# Helices and an acidic loop: a minibinder against a Paraburkholderia integrase

The starting design was a 63-residue minibinder, two helices joined by a long acidic loop, set against an arginine-rich face of an integrase from Paraburkholderia.

Target sequence: MATIRNKKGHTSTKSAASTNALDYHSARRDAATSFALLREMLVLTREAEGKTTRAHHYANEIRLVNRAFSGVAGPLDRDAMTAADLRVLTKLQVRDAALIGSGKAYAERKAMLADYAATLRPRLTGDLQ

Starting binder sequence: MSIYSEEQLDEFSEEYEKLKAELEEVEGSSSESEDEDEVSPESLEEGLSFIADIIQEAKWFLQ

Folding the sequences together gives this model.
């Protein structure tokens, strides 16, 4: 019976959701911290070239990563993403940061991230690692 | 000991406002070139959406 009383006994359904929420929010935090790493690498690399970094530069990296993840342009819908999806996003952000630090140009990073994302898809072959 | 710090929340909030300001300045035109220097309303909107998600998460943990 879906009316399991255990979820009601605390006036909050957060007990069971807290376990999933902790996993989910941990994945969200990892995505945020890996994005912070990506931003830092972008700034440092651009500064080494004598360039300033503006907000659209960060947006372009977000778009690059999102497109690699989803295969289409457009913002990711957070309600549609699972913790596993967010872990893929994190790996893409870390990889992009590494590629930036290795001096790879945007177009090359776009292709490389798309290939990498394909290997990360949560099908039976990629998820096990 | 928090997953996010208030300083991080402030930094993301500031970035959100910078993205929003740039989006408003781009009104009426957009670049078609997809490179790291592109100024694109679509890219700026994606950035806003992503940063808003981080801000919401950080507020949750800090409160």
């Amino acid at each position: 019976m879906a009316t399991i009383r255990n979820k009601k006994g605390h006036t909050s359904t957060k007990s069971a959701a807290s376990t999933n929420a902790l996993d989910y929010h941990s994945a969200r935090r990892d995505a945020a911290t890996s994005f912070a790493l990506l931003r830092e690498m972008l700034v440092l690399t651009r500064e080494a070239e004598g360039k300033t970094t503006r907000a659209h530069h960060y947006a372009n990296e977000i778009r690059l990563v999102n497109r690699a993840f989803s295969g289409v342009a457009g913002p990711l819908d957070r309600d549609a993403m699972t913790a596993a999806d967010l872990r893929v996003l994190t790996k893409l952000q870390v990889r992009d940061a590494a590629l930036i630090g290795s001096g790879k140009a945007y177009a090359e990073r776009k292709a490389m991230l798309a290939d990498y994302a394909a290997t990360l898809r949560p099908r039976l072959t990629g998820d096990l690692q | 000991m928090s997953i996010y710090s208030e300083e991080q929340l402030d930094e993301f909030s500031e970035e959100y406002e910078k993205l929003k300001a740039e989006l408003e300045e781009v009104e009426g035109s957009s670049s078609e070139s997809e490179d790291e220097d592109e100024v694109s309303p679509e890219s700026l909107e994606e950035g806003l959406s992503f940063i808003a998600d981080i801000i919401q998460e950080a507020k949750w943990f800090l409160q």

All structures and all verdicts on binding here came from computation, not measurement.

The binder's first helix lay along target residues Arg54 to Tyr58. Its loop crossed the target's Asn60 and formed salt bridges with Arg46, Arg63, Arg67, Arg109 and Lys110. Its second helix covered the target's hydrophobic Ala32, Phe35 and Ile62 and ended near His25. Each design was made from, and compared with, the best one so far, called the parent sequence. Edited residues always belong to the binder.

## The first helix and the acidic loop

The first design had phenylalanine in place of Leu19, valine in place of Glu34, aspartate in place of Glu38 and isoleucine in place of Leu44. The leucines had rested on the target's Ala55 and His56, respectively. Both glutamates had paired with its Arg63, and Glu34 also with Arg67 and Lys110. These edits were predicted to impair binding severely, and they were dropped. No reliable pose emerged, so the loss of Glu34's charge was only one suspect.

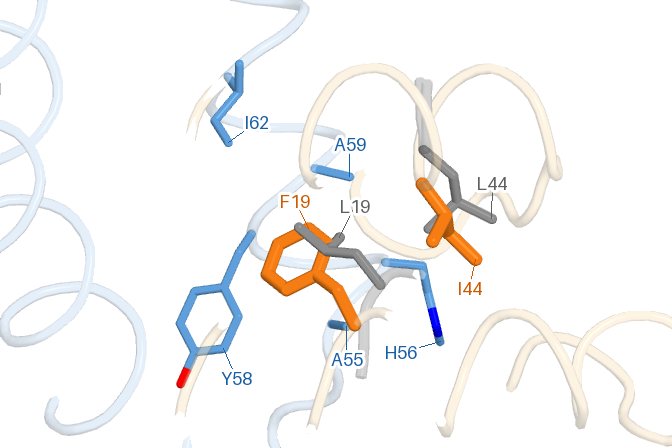
Phenylalanine in place of Leu19 and isoleucine in place of Leu44 near target Ala55, His56, Tyr58, Ala59 and Ile62, with old side chains gray, new ones orange and target residues blue. The close-ups each come from a single predicted structure, whose polar contacts are dashed; the discussion ignores those that don't recur across predictions.

Next came glutamate in place of both Tyr4 and Leu19, methionine in place of Glu22 and tyrosine in place of Trp60. Tyr4, Leu19 and Trp60 had touched the target's Arg29, Ala55 and His25, respectively, while Glu22 had paired with its Arg54 and hydrogen-bonded to Ala55 and His56. The bottom line was much poorer predicted binding, and the parent sequence stayed. The binder could not be placed with confidence. Removing Glu22's polar network or charging a hydrophobic contact could each have been costly.

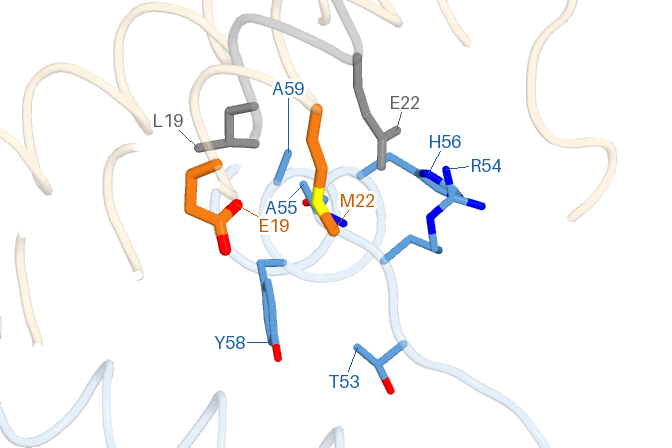
Methionine in place of Glu22 and glutamate in place of Leu19, laid onto the earlier pose beside target Thr53 to His56, Tyr58 and Ala59.

One design had only glycine in place of Asp35, whose backbone had hydrogen-bonded to the target's Asn60. With glycine installed, the binder was predicted to be about equivalent, and it was not adopted. The backbone bond survived, suggesting that the side chain mattered little, although binder Trp60 lost touch with target His25.

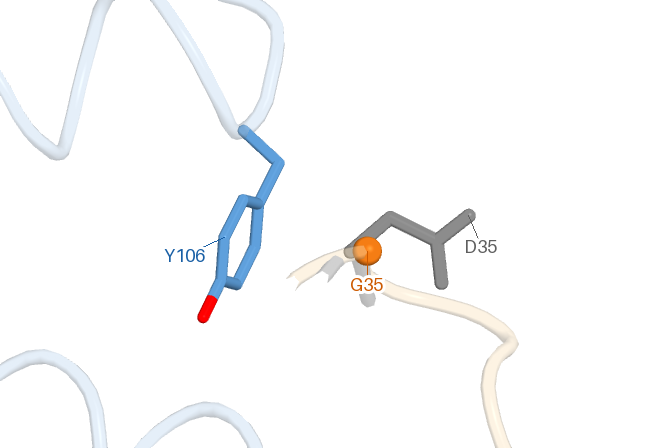
Glycine in place of Asp35, with target Tyr106.

Another combined threonine in place of Leu19, aspartate in place of both Glu34 and Gln56, and valine in place of Ile54. Leu19 and Ile54 had touched the target's Ala55 and Ala32, Glu34 had held its three salt bridges, and Gln56 had no stable partner. This variant's affinity was estimated to be far lower than that of the parent sequence, and it was discarded. No dependable pose was found. The shorter side chains may have fallen short of their partners, even where charge was preserved.

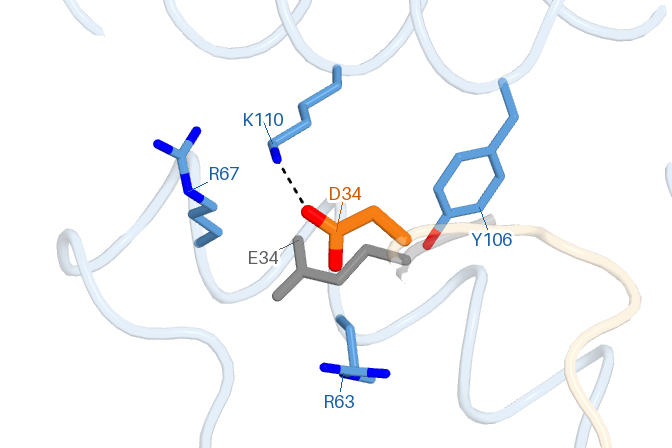
Aspartate in place of Glu34, with target Arg63, Arg67, Tyr106 and Lys110.

## The helical faces around target Phe35 and Tyr58

The following design had isoleucine in place of Glu15, glycine in place of Asp35, threonine in place of Asp53 and aspartate in place of Glu57. Glu15 had lain against the target's Tyr58, and Asp35 had bonded to its Asn60. Asp53 and Glu57 had both paired with target Arg28, while also touching Arg78 and His25, respectively. Together the edits were predicted to improve binding, and this became the parent sequence.

Ile15 packed against target Arg39 as well as Tyr58, and Gly35 kept the backbone bond. Thr53 retained only the Arg78 contact, and Asp57 only the Arg28 salt bridge. Binder Glu11 now paired with target Arg39 and binder Phe12 met target Phe35 and Ala36, though binder Glu36 lost its bridge to Arg109. A better-seated first helix was a plausible explanation, but no single edit could be credited.

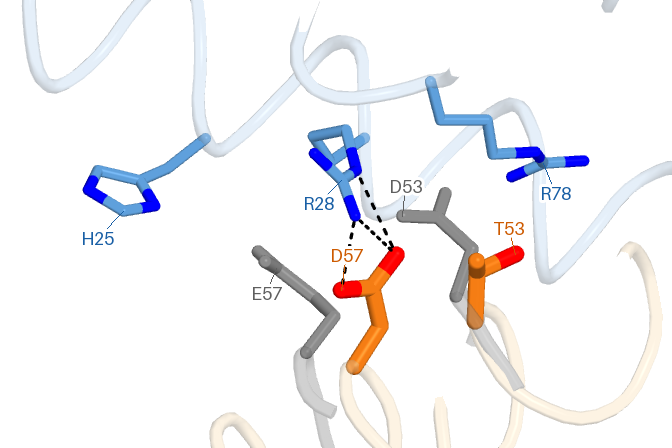
Aspartate in place of Glu57 and threonine in place of Asp53, with target His25, Arg28 and Arg78.

Phenylalanine in place of Leu19 was then paired with valine in place of Ile54. Leu19 had been touching the target's Ala55 and Ala59, and Ile54 its Ala32 and Phe35. The pair came out with much poorer predicted binding and was dropped. Phe19 reached further, adding target Tyr58 and Ile62, while Val54 lost Phe35. Binder Ile51 also left target Ile62, and binder Ser43 lost its bond to the Ala59 backbone. The ring may have crowded the second helix, or valine may have been too small.

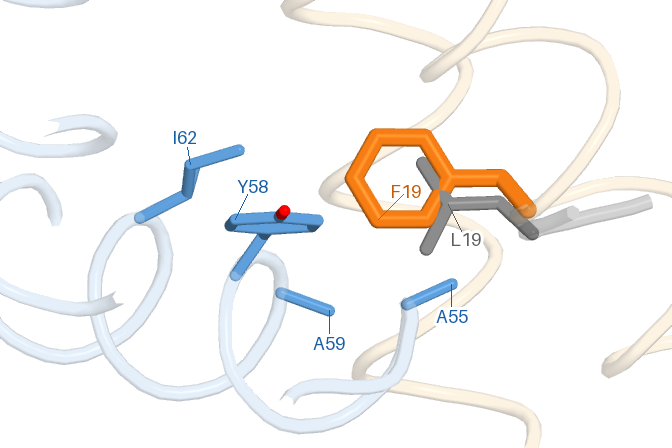
Phenylalanine in place of Leu19, with target Ala55, Tyr58, Ala59 and Ile62.

Leucine was next put in place of both Lys18 and Glu46. Lys18 had only grazed the target's Ala55, whereas Glu46 had lain against its Arg63, Asn66, Gly74 and Pro75 and hydrogen-bonded to Asn66. With both leucines installed, the modelled binder proved equivalent, so the parent sequence remained. Leu18 stayed marginal and Leu46 kept only Arg63. Binder Glu22 and Ser43 lost bonds to the target backbone, while binder Glu34 gained a salt bridge to Arg63, perhaps in partial compensation.

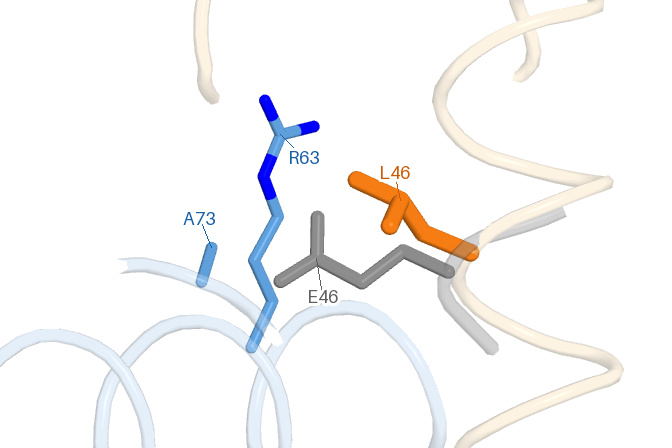
Leucine in place of Glu46, with the old binder laid onto the new pose beside target Arg63 and Ala73.

A single edit put aspartate in place of Glu11, which had paired with the target's Arg39 while sitting near its like-charged Glu40. The variant's estimated affinity was close to that of the parent sequence, and it was not kept. Asp11 scarcely reached Arg39. The salt bridge may have been worth little, or relief from the nearby negative charge may have offset its loss.

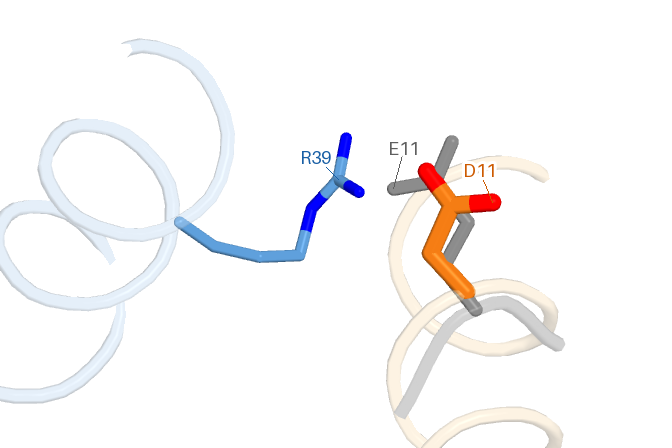
Aspartate in place of Glu11, with target Arg39.

## The binder's N-terminus

The next edit was leucine in place of Tyr4, which had rested on the target's Arg29 and Ala32. It was predicted to improve binding, and it was carried forward. Leu4 packed against target Ala32 and Thr33, and the gain came despite lost contacts between the binder's loop and target Tyr106 and Arg63. A compact aliphatic side chain seemed to suit these small residues better than a large ring with a hydroxyl.

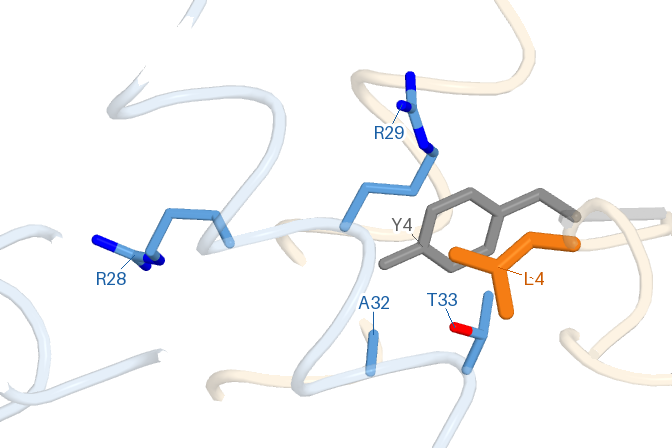
Leucine in place of Tyr4, with target Arg28, Arg29, Ala32 and Thr33.

Asparagine was then tried in place of Met1, which had just brushed the target's Thr33. The verdict was no real change in predicted binding, and methionine stayed. Asn1 brushed target Arg29 instead, as might be expected of a loosely held chain end.

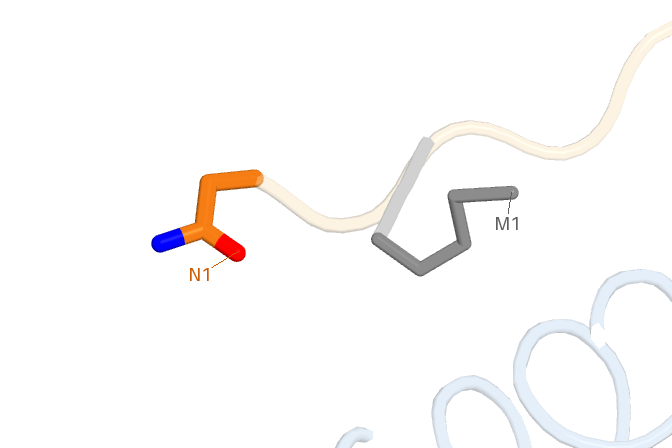
Asparagine in place of Met1, with the old binder laid onto the new pose and no target residue near enough to draw.

## The start of the second helix and the flanking contacts

One design had valine in place of Leu44 and histidine in place of Glu46. Leu44 had packed on the target's His56. Glu46 had paired with its Arg63, bonded to Asn66 and touched Gly74 and Pro75. With these edits installed, the binder was predicted to be far inferior, and neither was kept. Val44 left His56 and hardly reached Ala59, His46 retained only Gly74 and Pro75, and binder Ser43 lost its bond to the Ala59 backbone. Since an earlier design had tolerated leucine at 46, suspicion fell more on the short, branched valine, though histidine could have carried its own cost.

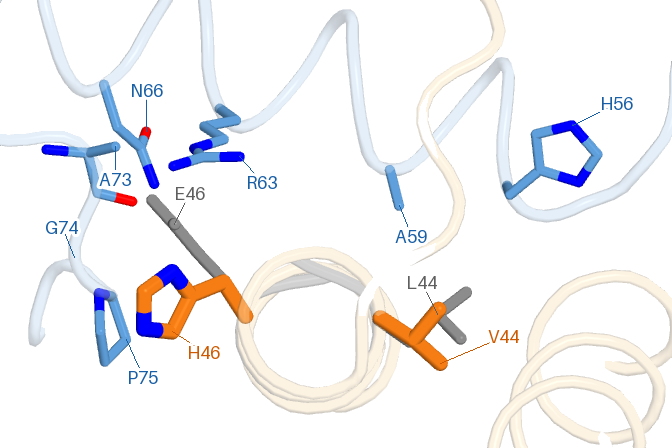
Histidine in place of Glu46 and valine in place of Leu44, with target His56, Ala59, Arg63, Asn66 and Ala73 to Pro75.

Alanine in place of Ser43 came with aspartate in place of Thr53, restoring the original residue there. Ser43 had hydrogen-bonded to the target's Asn60 and Ala59 backbone, and Thr53 had touched its Arg78. This variant's affinity was estimated to be higher than that of the parent sequence, which it replaced.

Ala43 packed against target Arg63, and Asp53 stayed on Arg78. Binder Phe50 and Ile54 gained contacts with target Asn66 and Phe35, respectively, while binder Glu46 let go of Arg63. Alanine favors helices and may have settled this one more snugly, and aspartate may have suited the basic surroundings, but the two effects were not separated.

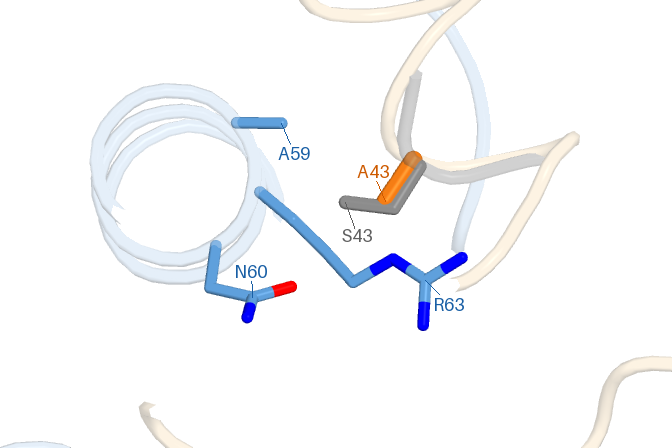
Alanine in place of Ser43, with target Ala59, Asn60 and Arg63.

Next were tryptophan in place of Phe12, which had touched the target's Phe35 and Ala36, and valine in place of Glu38, whose backbone had bonded to its Asn60. They were expected to make no difference to binding and were left out. Trp12 kept Phe35 and traded Ala36 for Ala32, which binder Leu4 lost, so the larger ring seemed merely to redistribute packing. Val38 preserved the backbone bond.

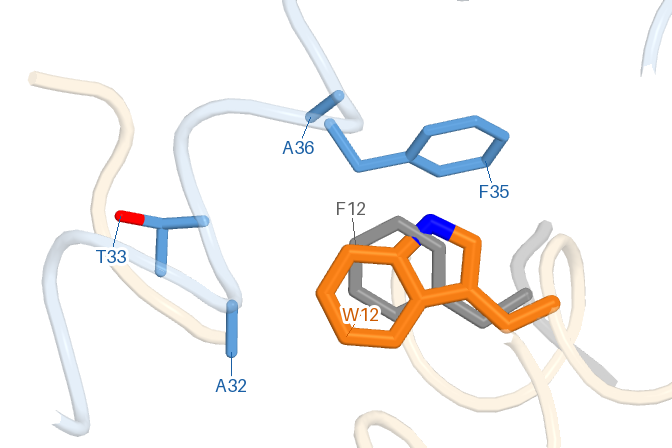
Tryptophan in place of Phe12, with target Ala32, Thr33, Phe35 and Ala36.

Another design had valine in place of Ile15, leucine in place of Glu36, isoleucine in place of Leu44 and lysine in place of Glu46. Ile15 had packed on the target's Arg39 and Tyr58, and Leu44 on its His56. Glu36 had engaged target Arg46, Asn60 and Tyr106, and Glu46 target Asn66, Gly74 and Pro75. The bottom line was far poorer predicted binding, and the design was set aside. It yielded no trustworthy pose. Removing two acids and adding a lysine opposite so many arginines was a likely liability, as was another edit at Leu44.

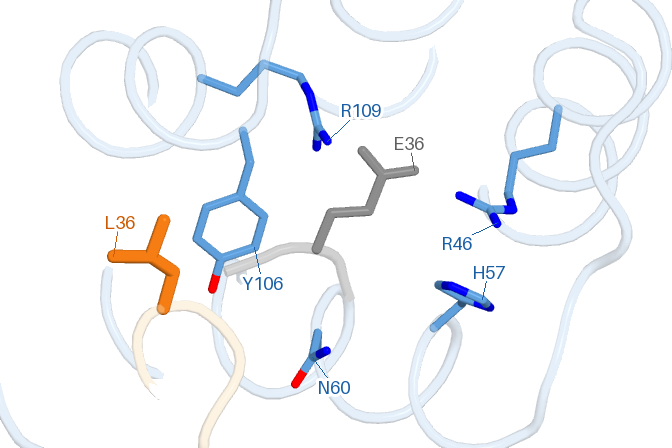
Leucine in place of Glu36, laid onto the earlier pose beside target Arg46, His57, Asn60, Tyr106 and Arg109.

Methionine was put in place of Ile51, which had packed on the target's Phe35 and Ile62. With it installed, the binder was expected to be equivalent, and isoleucine stayed. Met51 kept both contacts, suggesting that this spot accepted more than one hydrophobic shape.

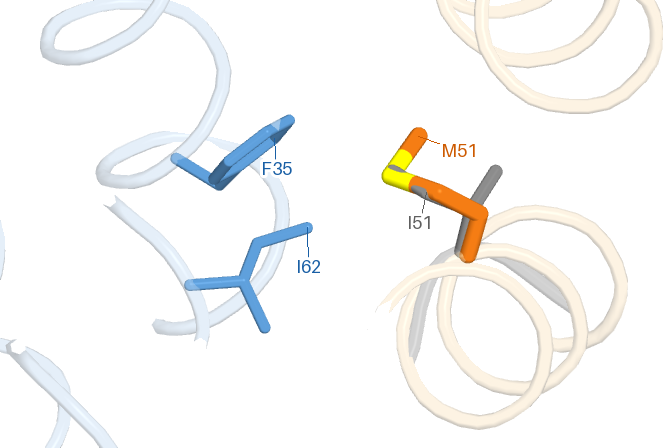
Methionine in place of Ile51, with target Phe35 and Ile62.

Tryptophan was tried in place of Ser33, a loop residue with no lasting target contact. The variant's estimated affinity was close to that of the parent sequence, which was retained. Trp33 found no partner either, so its bulk apparently went unused.

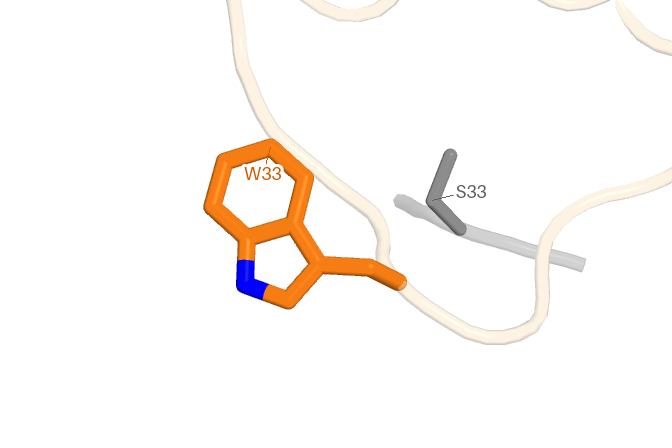
Tryptophan in place of Ser33, with no target residue near enough to draw.

Arginine was placed where Lys18 had grazed the target's Ala55. This made no difference to predicted binding, and it was not adopted. Arg18 hydrogen-bonded to the backbone of target Thr53, but a bond at the edge of the interface may have gained little over one to water.

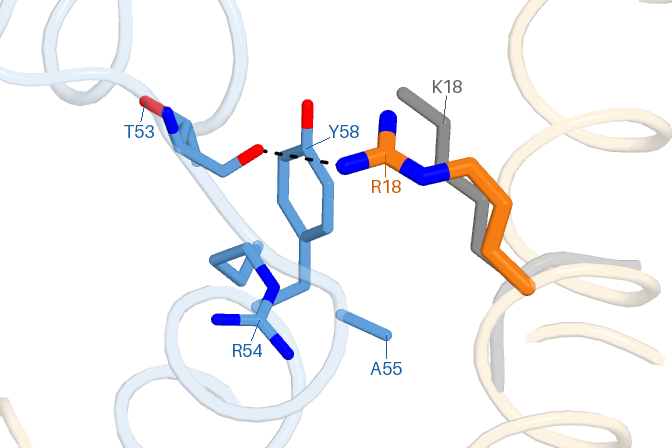
Arginine in place of Lys18, with target Thr53, Arg54, Ala55 and Tyr58.

## The whole interface

The best design overall was the one that introduced Ala43. It also differed from the start by Leu4, Ile15, Gly35 and Asp57. Its interface was modelled with confidence, and its predicted binding was far better than that of the starting design.

Final binder sequence: MSILSEEQLDEFSEIYEKLKAELEEVEGSSSESEGEDEVSPEALEEGLSFIADIIQDAKWFLQ

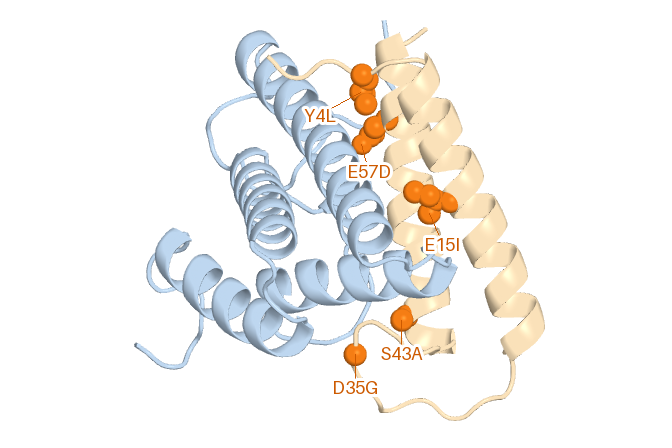
The final complex, with the target pale blue, the binder pale orange and side chains that differ from the start as orange spheres.

The predictions favored hydrophobic cover for the target's Ala32, Phe35 and Ile62, supplied by binder Phe12, Phe50, Ile51 and Ile54, with Trp60 and Phe61 against target His25. Leucine over tyrosine at binder position 4 was the only gain traced to one edit. Isoleucine at 15 and alanine at 43 each arrived in improved designs alongside other edits.

Around that core, the predictions favored acids facing the target's basic residues: binder Glu22 at Arg54, Glu34 at Arg67 and Lys110, Glu36 and Asp37 at Arg46, and Asp57 at Arg28. The loop held target Asn60 through its backbone and tolerated glycine at 35 and valine at 38. Edits at binder positions 1, 11, 12, 18, 33 and 51 brought no clear predicted gain.

The predictions argued against replacing binder Leu19, Leu44 or Glu34, shortening Ile54, or trading Glu22, Glu36 or Glu46 for methionine, leucine or lysine, respectively. Every design that did so fared far worse, although each carried several edits, so the individual costs remained uncertain.